The starting design is a nanobody (VHH) modelled against an Lrp/AsnC family transcriptional regulator from Halosolutus, of which the sequence here may be a single domain.

Starting design: QVKLEESGGGLVQAGGSLRLSCAASGRTSGISHMGWFRQTPGKERELVAAILIGTGFTHYADSVKGRFTISRDNAKSTVYLQMNSLKPEDTAVYYCAAKQFDSSVTYWGPGTQVTVSS

Target: MGDSDTIDRELLLAVLDESQPATVPDLAASLDAHPMTVERHCERLQRSGEIRQCTGGAYTLSEGVRTDRTAAD

Predicted starting complex, target first:
């Protein structure tokens, strides 16, 4: 709930927006983080509906989650 | 222990520019990302910009995209925020933050005031 969670969440979503679909190892390399830690964050974001897992285990942003790549608004 | 020190704040007219610096010292090898937050009295602190130290990947709040640029100098463990086309709405105390991904510990600087006059 704090600012610390906000930074981690925003960076993970930004990396995913740039590189989706991405696996946990891909995200871990980009975030300079351990895969188990990244997997925990991905599970949290999936439960909140912000990301989803594709067939084959990679993750993508859910529909309507903030992404500048799809909109000029 | 990581210590952060901001500089570069001040008073500037609307349309002007400022460059904030954040120097990190101490055991910085565990830090995976740094960023800038800002806060006005009575409001929640908001993320302005963040950068991944290892790759240089950046993220910006919508309200500053196209006007602000975050960058790094890894040789000195310094992160910069170039703020262009400043608006009175950008007036706030700007805080530098640093952390490792998933750490519950965030290191904060003491903050630097930015005041944009119309």
């Amino acid at each position: 709930m704090g600012d610390s969670d906000t930074i981690d969440r925003e960076l993970l979503l930004a990396v995913l927006d740039e590189s989706q679909p991405a696996t946990v190892p891909d995200l871990a390399a980009s975030l300079d983080a351990h895969p188990m830690t990244v997997e925990r964050h991905c599970e949290r974001l999936q439960r909140s509906g912000e990301i989803r897992q594709c067939t084959g285990g990679a993750y993508t942003l859910s529909e309507g989650v903030r992404t500048d790549r799809t909109a000029a608004d | 222990q990581v210590k952060l020190e901001e500089s570069g704040g001040g008073l500037v007219q609307a349309g002007g520019s400022l460059r904030l610096s954040c120097a990190a010292s101490g055991r910085t090898s565990g830090i995976s990302h740094m960023g800038w937050f800002r806060q006005t009295p009575g409001k929640e602190r908001e993320l302005v910009a963040a950068i991944l130290i290892g790759t240089g990947f950046t993220h910006y709040a919508d309200s500053v995209k196209g006007r602000f640029t975050i960058s790094r100098d890894n040789a000195k463990s310094t992160v910069y925020l170039q703020m262009n086309s400043l608006k009175p709405e950008d007036t706030a105390v700007y805080y530098c933050a640093a952390k490792q991904f998933d750490s519950s510990v965030t290191y904060w600087g003491p903050g630097t005031q930015v005041t944009v006059s119309s």

Residues are numbered sequentially along each chain, not by an antibody scheme. The binder's His33 in CDR1 and Ala50 and Leu52 in CDR2 gather around target Leu11, while its Phe57 lies across target Ala14, Val15 and Glu18. In CDR3, Lys99 forms a salt bridge with target Asp8, and Phe101 and Asp102 reach target Thr37 and His41. The framework also takes part, with Phe37 against target Ile7 and Leu47 against target Glu10. Every structure and binding effect described here is computed, not measured.

What happens when the binder takes T55S in CDR2 together with F101L in CDR3?

Prediction: This design scores far below the start, which remains the working design. Thr55 only grazes target Ser30, whereas Phe101 rests against target Asp8, Leu31, Ala33, Thr37, Val38 and His41. Losing that ring is a plausible cause, but the mutations come together and the variant cannot be placed reliably on the target.

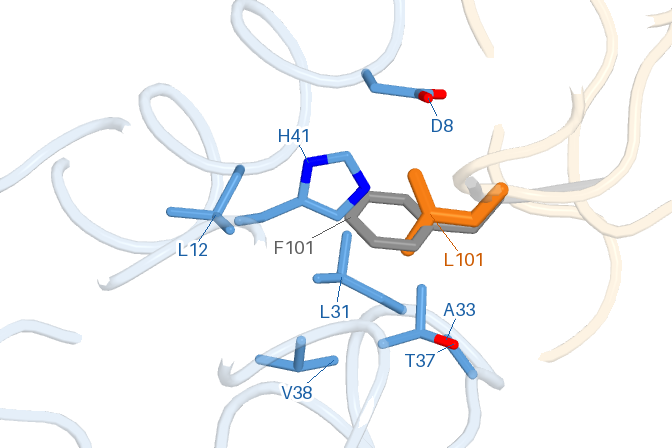
F101L near target Asp8, Leu31, Ala33 and His41, with the old side chain gray, the new one orange and target residues blue. These views use one predicted model apiece and draw its polar contacts as dashes; the description keeps to bonds found in a majority of the models.

How does the CDR3 pair D102H and S103Q fare?

Prediction: Predicted binding is much weaker, and the pair is dropped. Asp102 forms a salt bridge with target Arg40 and a hydrogen bond with target His41, while the backbone of Ser103 bonds to target Ser4. Histidine gives up the negative charge, which may matter, though the new pose is too uncertain to interpret.

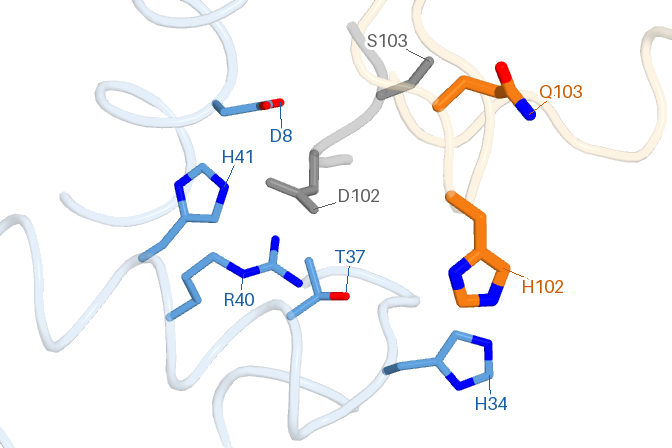
D102H and S103Q, laid onto the earlier pose, near target Asp8, Arg40 and His41.

What does shortening a CDR2 side chain with L52V do?

Prediction: It is predicted to strengthen binding greatly, and this becomes the working design. Valine touches target Leu11 and Leu31, just as leucine does. Nearby, binder Thr55 gains a hydrogen bond to the backbone of target Ser30, and binder Phe57 now reaches target Leu11. The smaller hydrophobic group may let the whole loop settle closer.

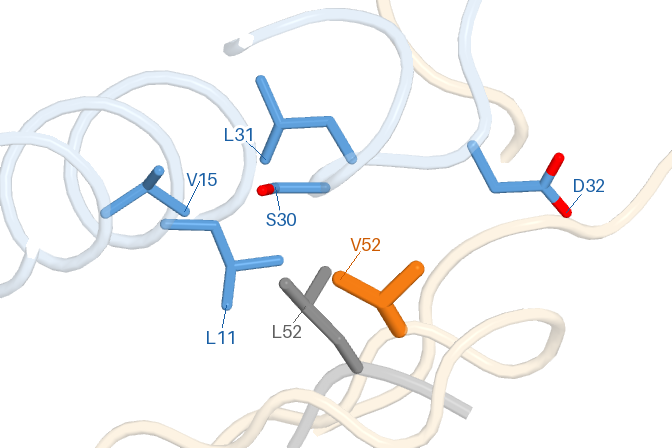
L52V beside target Leu11, Ser30 and Leu31.

What if the same position takes V52I?

Prediction: The design is expected to be a weaker binder, so valine stays. Isoleucine meets the same two target leucines, and the binder even adds contacts, including a salt bridge from its Asp62 to target Arg66. The contacts do not explain the loss, although both leucine and isoleucine trailing valine suggests limited room.

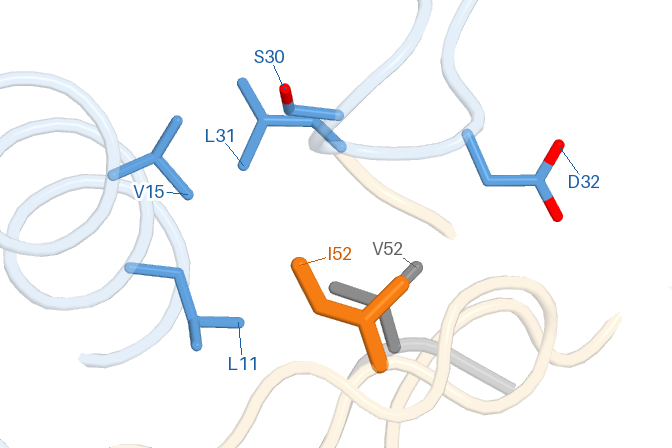
V52I beside target Leu11, Val15 and Leu31.

Does S104N in CDR3 change anything?

Prediction: Predicted affinity is about the same, and the mutation is not kept. Serine and asparagine are both small and polar, and each merely brushes target Ser4.

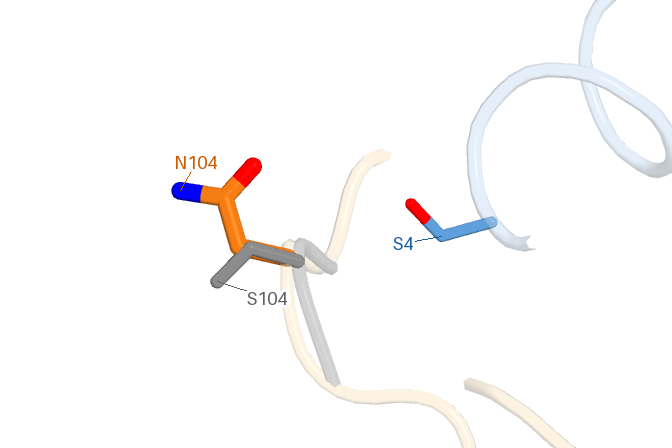
S104N next to target Ser4.

How do A97P and F101L, both in CDR3, affect the working design?

Prediction: The result scores far below it and is discarded. Position 97 skims target Ile7 either way. Leu101 retains only target Ala33 from the broad patch that phenylalanine covers, and binder Lys99 and Asp102 lose contacts too. Both designs carrying F101L do poorly, which hints that the ring matters, but proline could also strain the base of the loop.

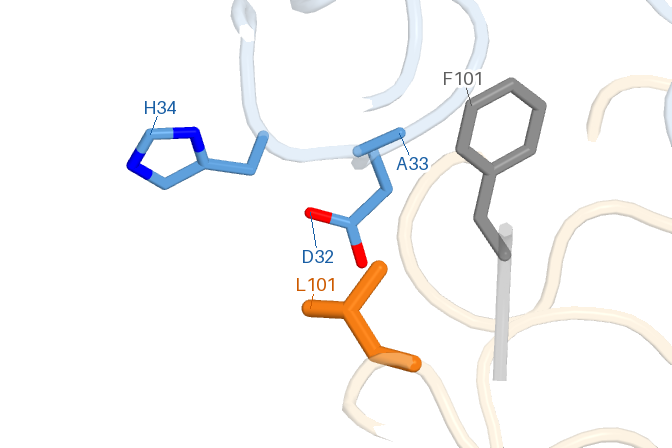
F101L near target Asp32, Ala33 and His34, with the old binder laid onto the new pose.

What comes of H33R in CDR1 combined with G54R in CDR2?

Prediction: Predicted affinity is higher, and both mutations join Val52 in the working design. His33 touches target Ile7 and Leu11 and bonds to the backbone of target Leu31. Arg33 stretches along target Leu11, Leu31 and Ala33, forming a salt bridge with target Asp8 and a hydrogen bond to the backbone of target Asp32. Arg54 leans on that same aspartate, which glycine hardly reaches.

Binder Ser32 and Phe101 also engage target Asp32, while binder Lys99 gives up its salt bridge and Thr55 its hydrogen bond. Long, positive side chains plausibly suit this mix of acids and leucines, though this design cannot divide the credit between them.

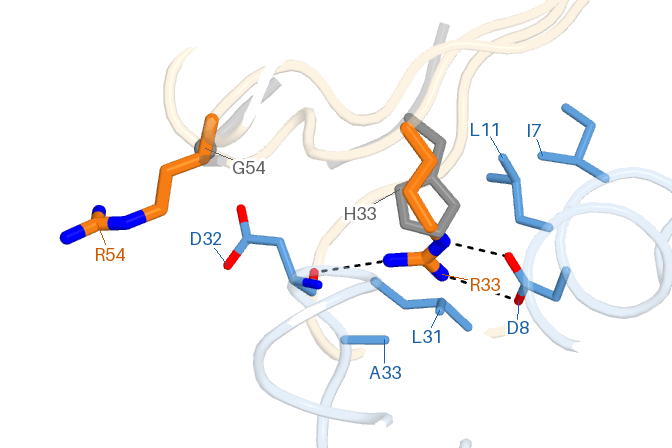
H33R and G54R among target Asp8, Leu11, Leu31 and Asp32.

Next door in CDR1, what is the effect of S32Y?

Prediction: The mutation is predicted to weaken binding sharply, so serine is retained. Binder Ser32 sits against target Asp32 and hydrogen-bonds to its backbone, while tyrosine makes only glancing contacts. Binder Arg33 also rearranges, trading its contacts with target Leu11, Asp32 and Ala33 for target Ile7 and the Leu31 backbone. The ring is probably too bulky for this close approach.

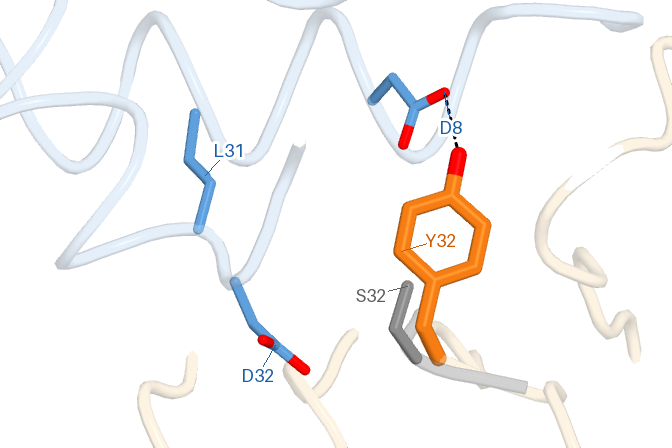
S32Y near target Asp8, Leu31 and Asp32.

Where does a design with G35A in CDR1 and D102T in CDR3 land?

Prediction: It scores about level with the working design, which stands. Ala35 makes fuller contact with target Ile7 than glycine does. Binder Asp102 by now touches only target His34, and threonine has no consistent partner. The two effects may cancel, or both may be negligible.

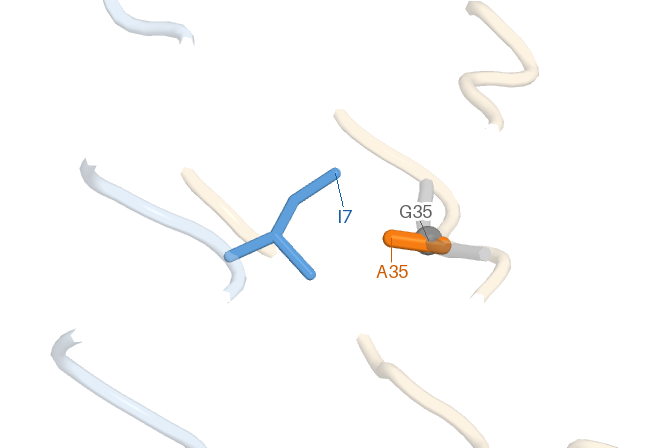
G35A next to target Ile7.

What about G30S in CDR1?

Prediction: Predicted binding is essentially unchanged, and glycine stays. Neither residue holds a lasting contact with the target, so the added hydroxyl seems to have nothing to work with.

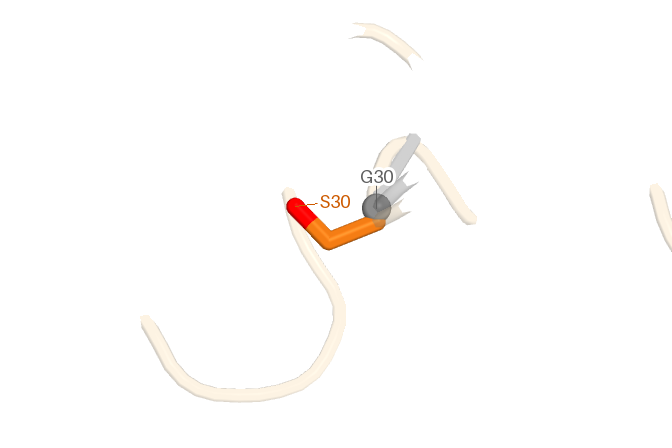
G30S, with no target residue close enough to draw.

How does the binder respond to R33Q in CDR1?

Prediction: Predicted affinity is far lower, and arginine is kept. Glutamine touches target Ile7 and Leu11 and bonds to the Leu31 backbone, but lacks arginine's links to target Asp8 and Asp32. The pose shifts, and binder Lys99 takes back the salt bridge to target Asp8 without making up the loss. This single mutation shows that Arg33 matters in its own right, probably through both reach and charge.

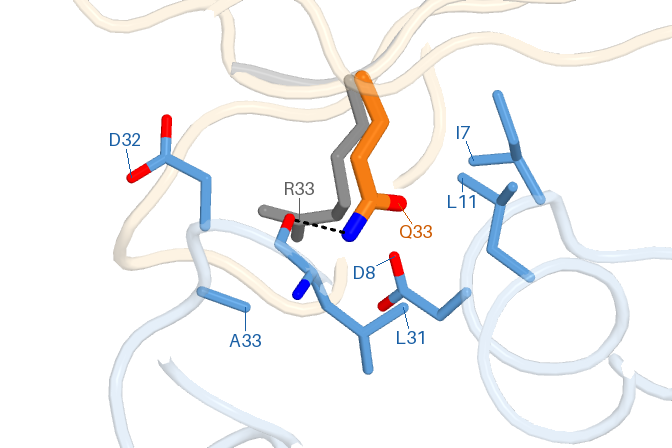
R33Q among target Ile7, Asp8, Leu11, Leu31 and Asp32.

What follows from putting two lysines into CDR2, with R54K and F57K?

Prediction: The design is expected to bind about as well as the working design and is not adopted. Lys54 meets target Asp32 as arginine does. Lys57 loses phenylalanine's contact with target Leu11 but still lies on target Ala14 and Val15, adding a hydrogen bond to the Ala14 backbone and a salt bridge with target Glu18. These polar bonds may compensate for the missing ring.

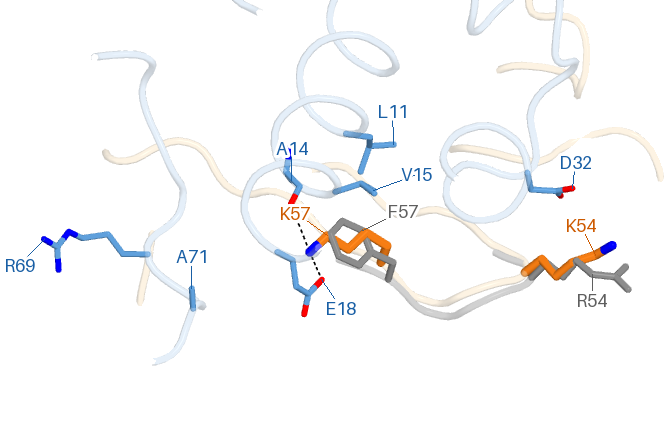
R54K and F57K near target Ala14, Val15, Glu18 and Asp32.

What happens with R33H in CDR1 alongside R54S in CDR2?

Prediction: This design scores far below the working design, so both arginines remain. His33 touches target Leu11 and bonds to the Leu31 backbone but forms no salt bridge, and binder Ser32 loses its hold on target Asp32. Ser54 still meets that aspartate and even hydrogen-bonds to it. Given the R33Q result, position 33 is the likelier cause, though the lost charge at 54 may contribute.

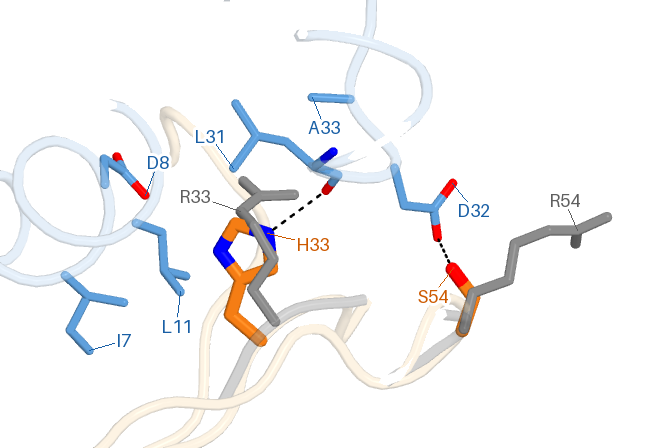
R33H and R54S near target Asp8, Leu11, Leu31 and Asp32.

How does CDR2 take V52Q together with F57I?

Prediction: A much weaker binder is expected, and neither mutation is carried forward. Val52 and Phe57 jointly cover target Leu11, Ala14, Val15 and Leu31, a hydrophobic surface. A larger, polar glutamine would plausibly fit badly there, and isoleucine has less reach than the ring. Without a dependable pose, neither explanation can be checked.

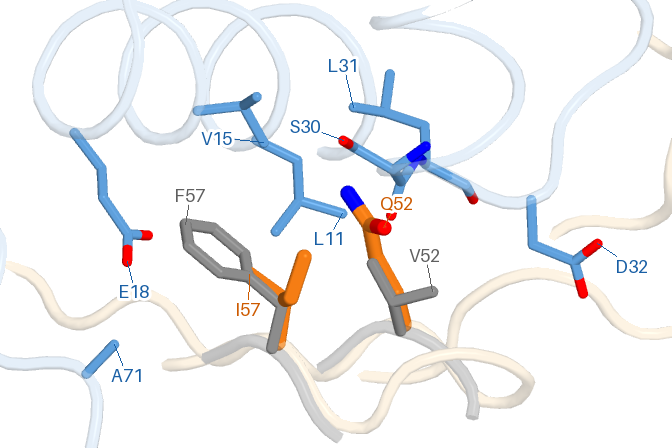
V52Q and F57I, laid onto the earlier pose, near target Leu11, Val15, Glu18 and Leu31.

What do Q100I and V105T in CDR3 bring?

Prediction: They leave predicted affinity about where it is, and the working design stands. Neither position steadily engages the target before or after, which may be why changing their polarity matters so little.

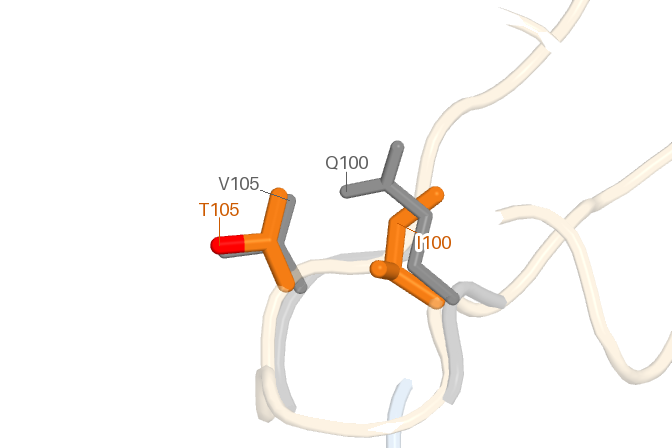
Q100I and V105T, with no target residue near enough to show.

What is the effect of removing a CDR3 charge with K99L?

Prediction: The design scores on a par with the working design, so lysine stays. Lys99 contacts target Ile7 and Asp8 and bonds to the backbone of target Ser4. Leucine keeps only the Ile7 contact, and binder Arg33 slips off target Leu31. With Arg33 already pairing with target Asp8, the lysine's charge appears dispensable.

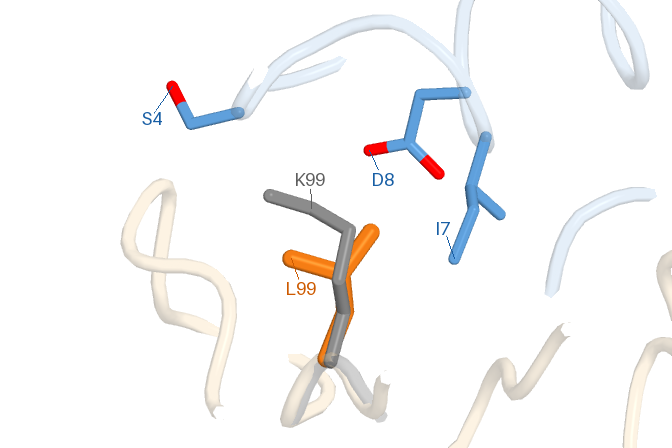
K99L beside target Ser4, Ile7 and Asp8.

How does R33H in CDR1 fare when paired with V52D in CDR2?

Prediction: Predicted binding is far weaker, and the pair is rejected. The mutations remove the arginine that pairs with target Asp8 and put a negative charge where valine meets target Leu11 and Leu31. Either could be costly, and the variant finds no trustworthy placement from which to read new contacts.

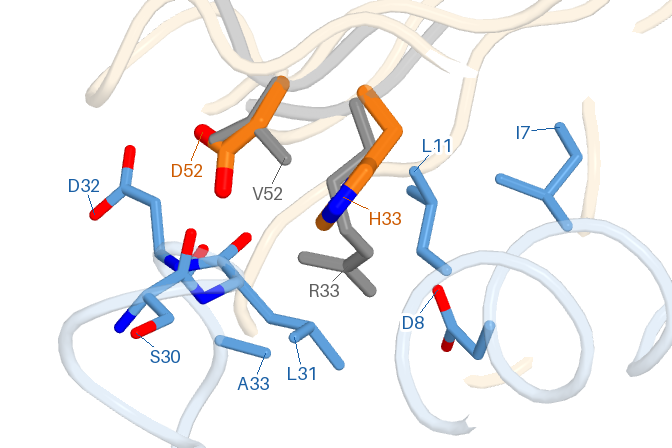
R33H and V52D, laid onto the earlier pose, near target Asp8, Leu11, Leu31 and Asp32.

The best design overall carries H33R, L52V and G54R. It scores far above the start, and its interface is predicted with confidence.

Final design: QVKLEESGGGLVQAGGSLRLSCAASGRTSGISRMGWFRQTPGKERELVAAIVIRTGFTHYADSVKGRFTISRDNAKSTVYLQMNSLKPEDTAVYYCAAKQFDSSVTYWGPGTQVTVSS

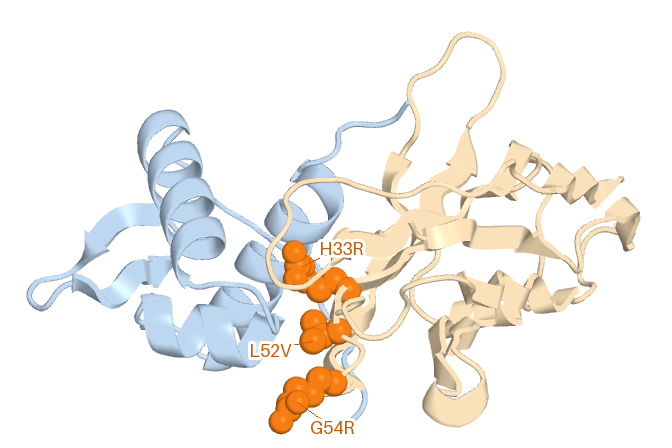
The whole final complex, with the target pale blue, the binder pale orange and the side chains changed by H33R, L52V and G54R as orange spheres.

The predictions favor a binder that covers the target's helical patch of Ile7, Leu11, Ala14, Val15 and Leu31 while engaging the acids around it. Binder position 52 does best with a small hydrophobic side chain, valine ahead of leucine or isoleucine. Position 33 favors arginine, which spans target Asp8 and the Asp32 backbone, with a small serine beside it at 32. Arg54 and Phe57 flank this core, and a pair of lysines serves about as well there. Binder Phe101 seems worth keeping, although it is never changed alone.

The predictions argue against bulk at binder position 32, against a shorter, uncharged side chain at 33 and, on the evidence of paired mutations only, against polar or acidic groups at 52. The mutations tried at positions with little or no target contact, namely 30, 100, 104 and 105, offer no predicted gain.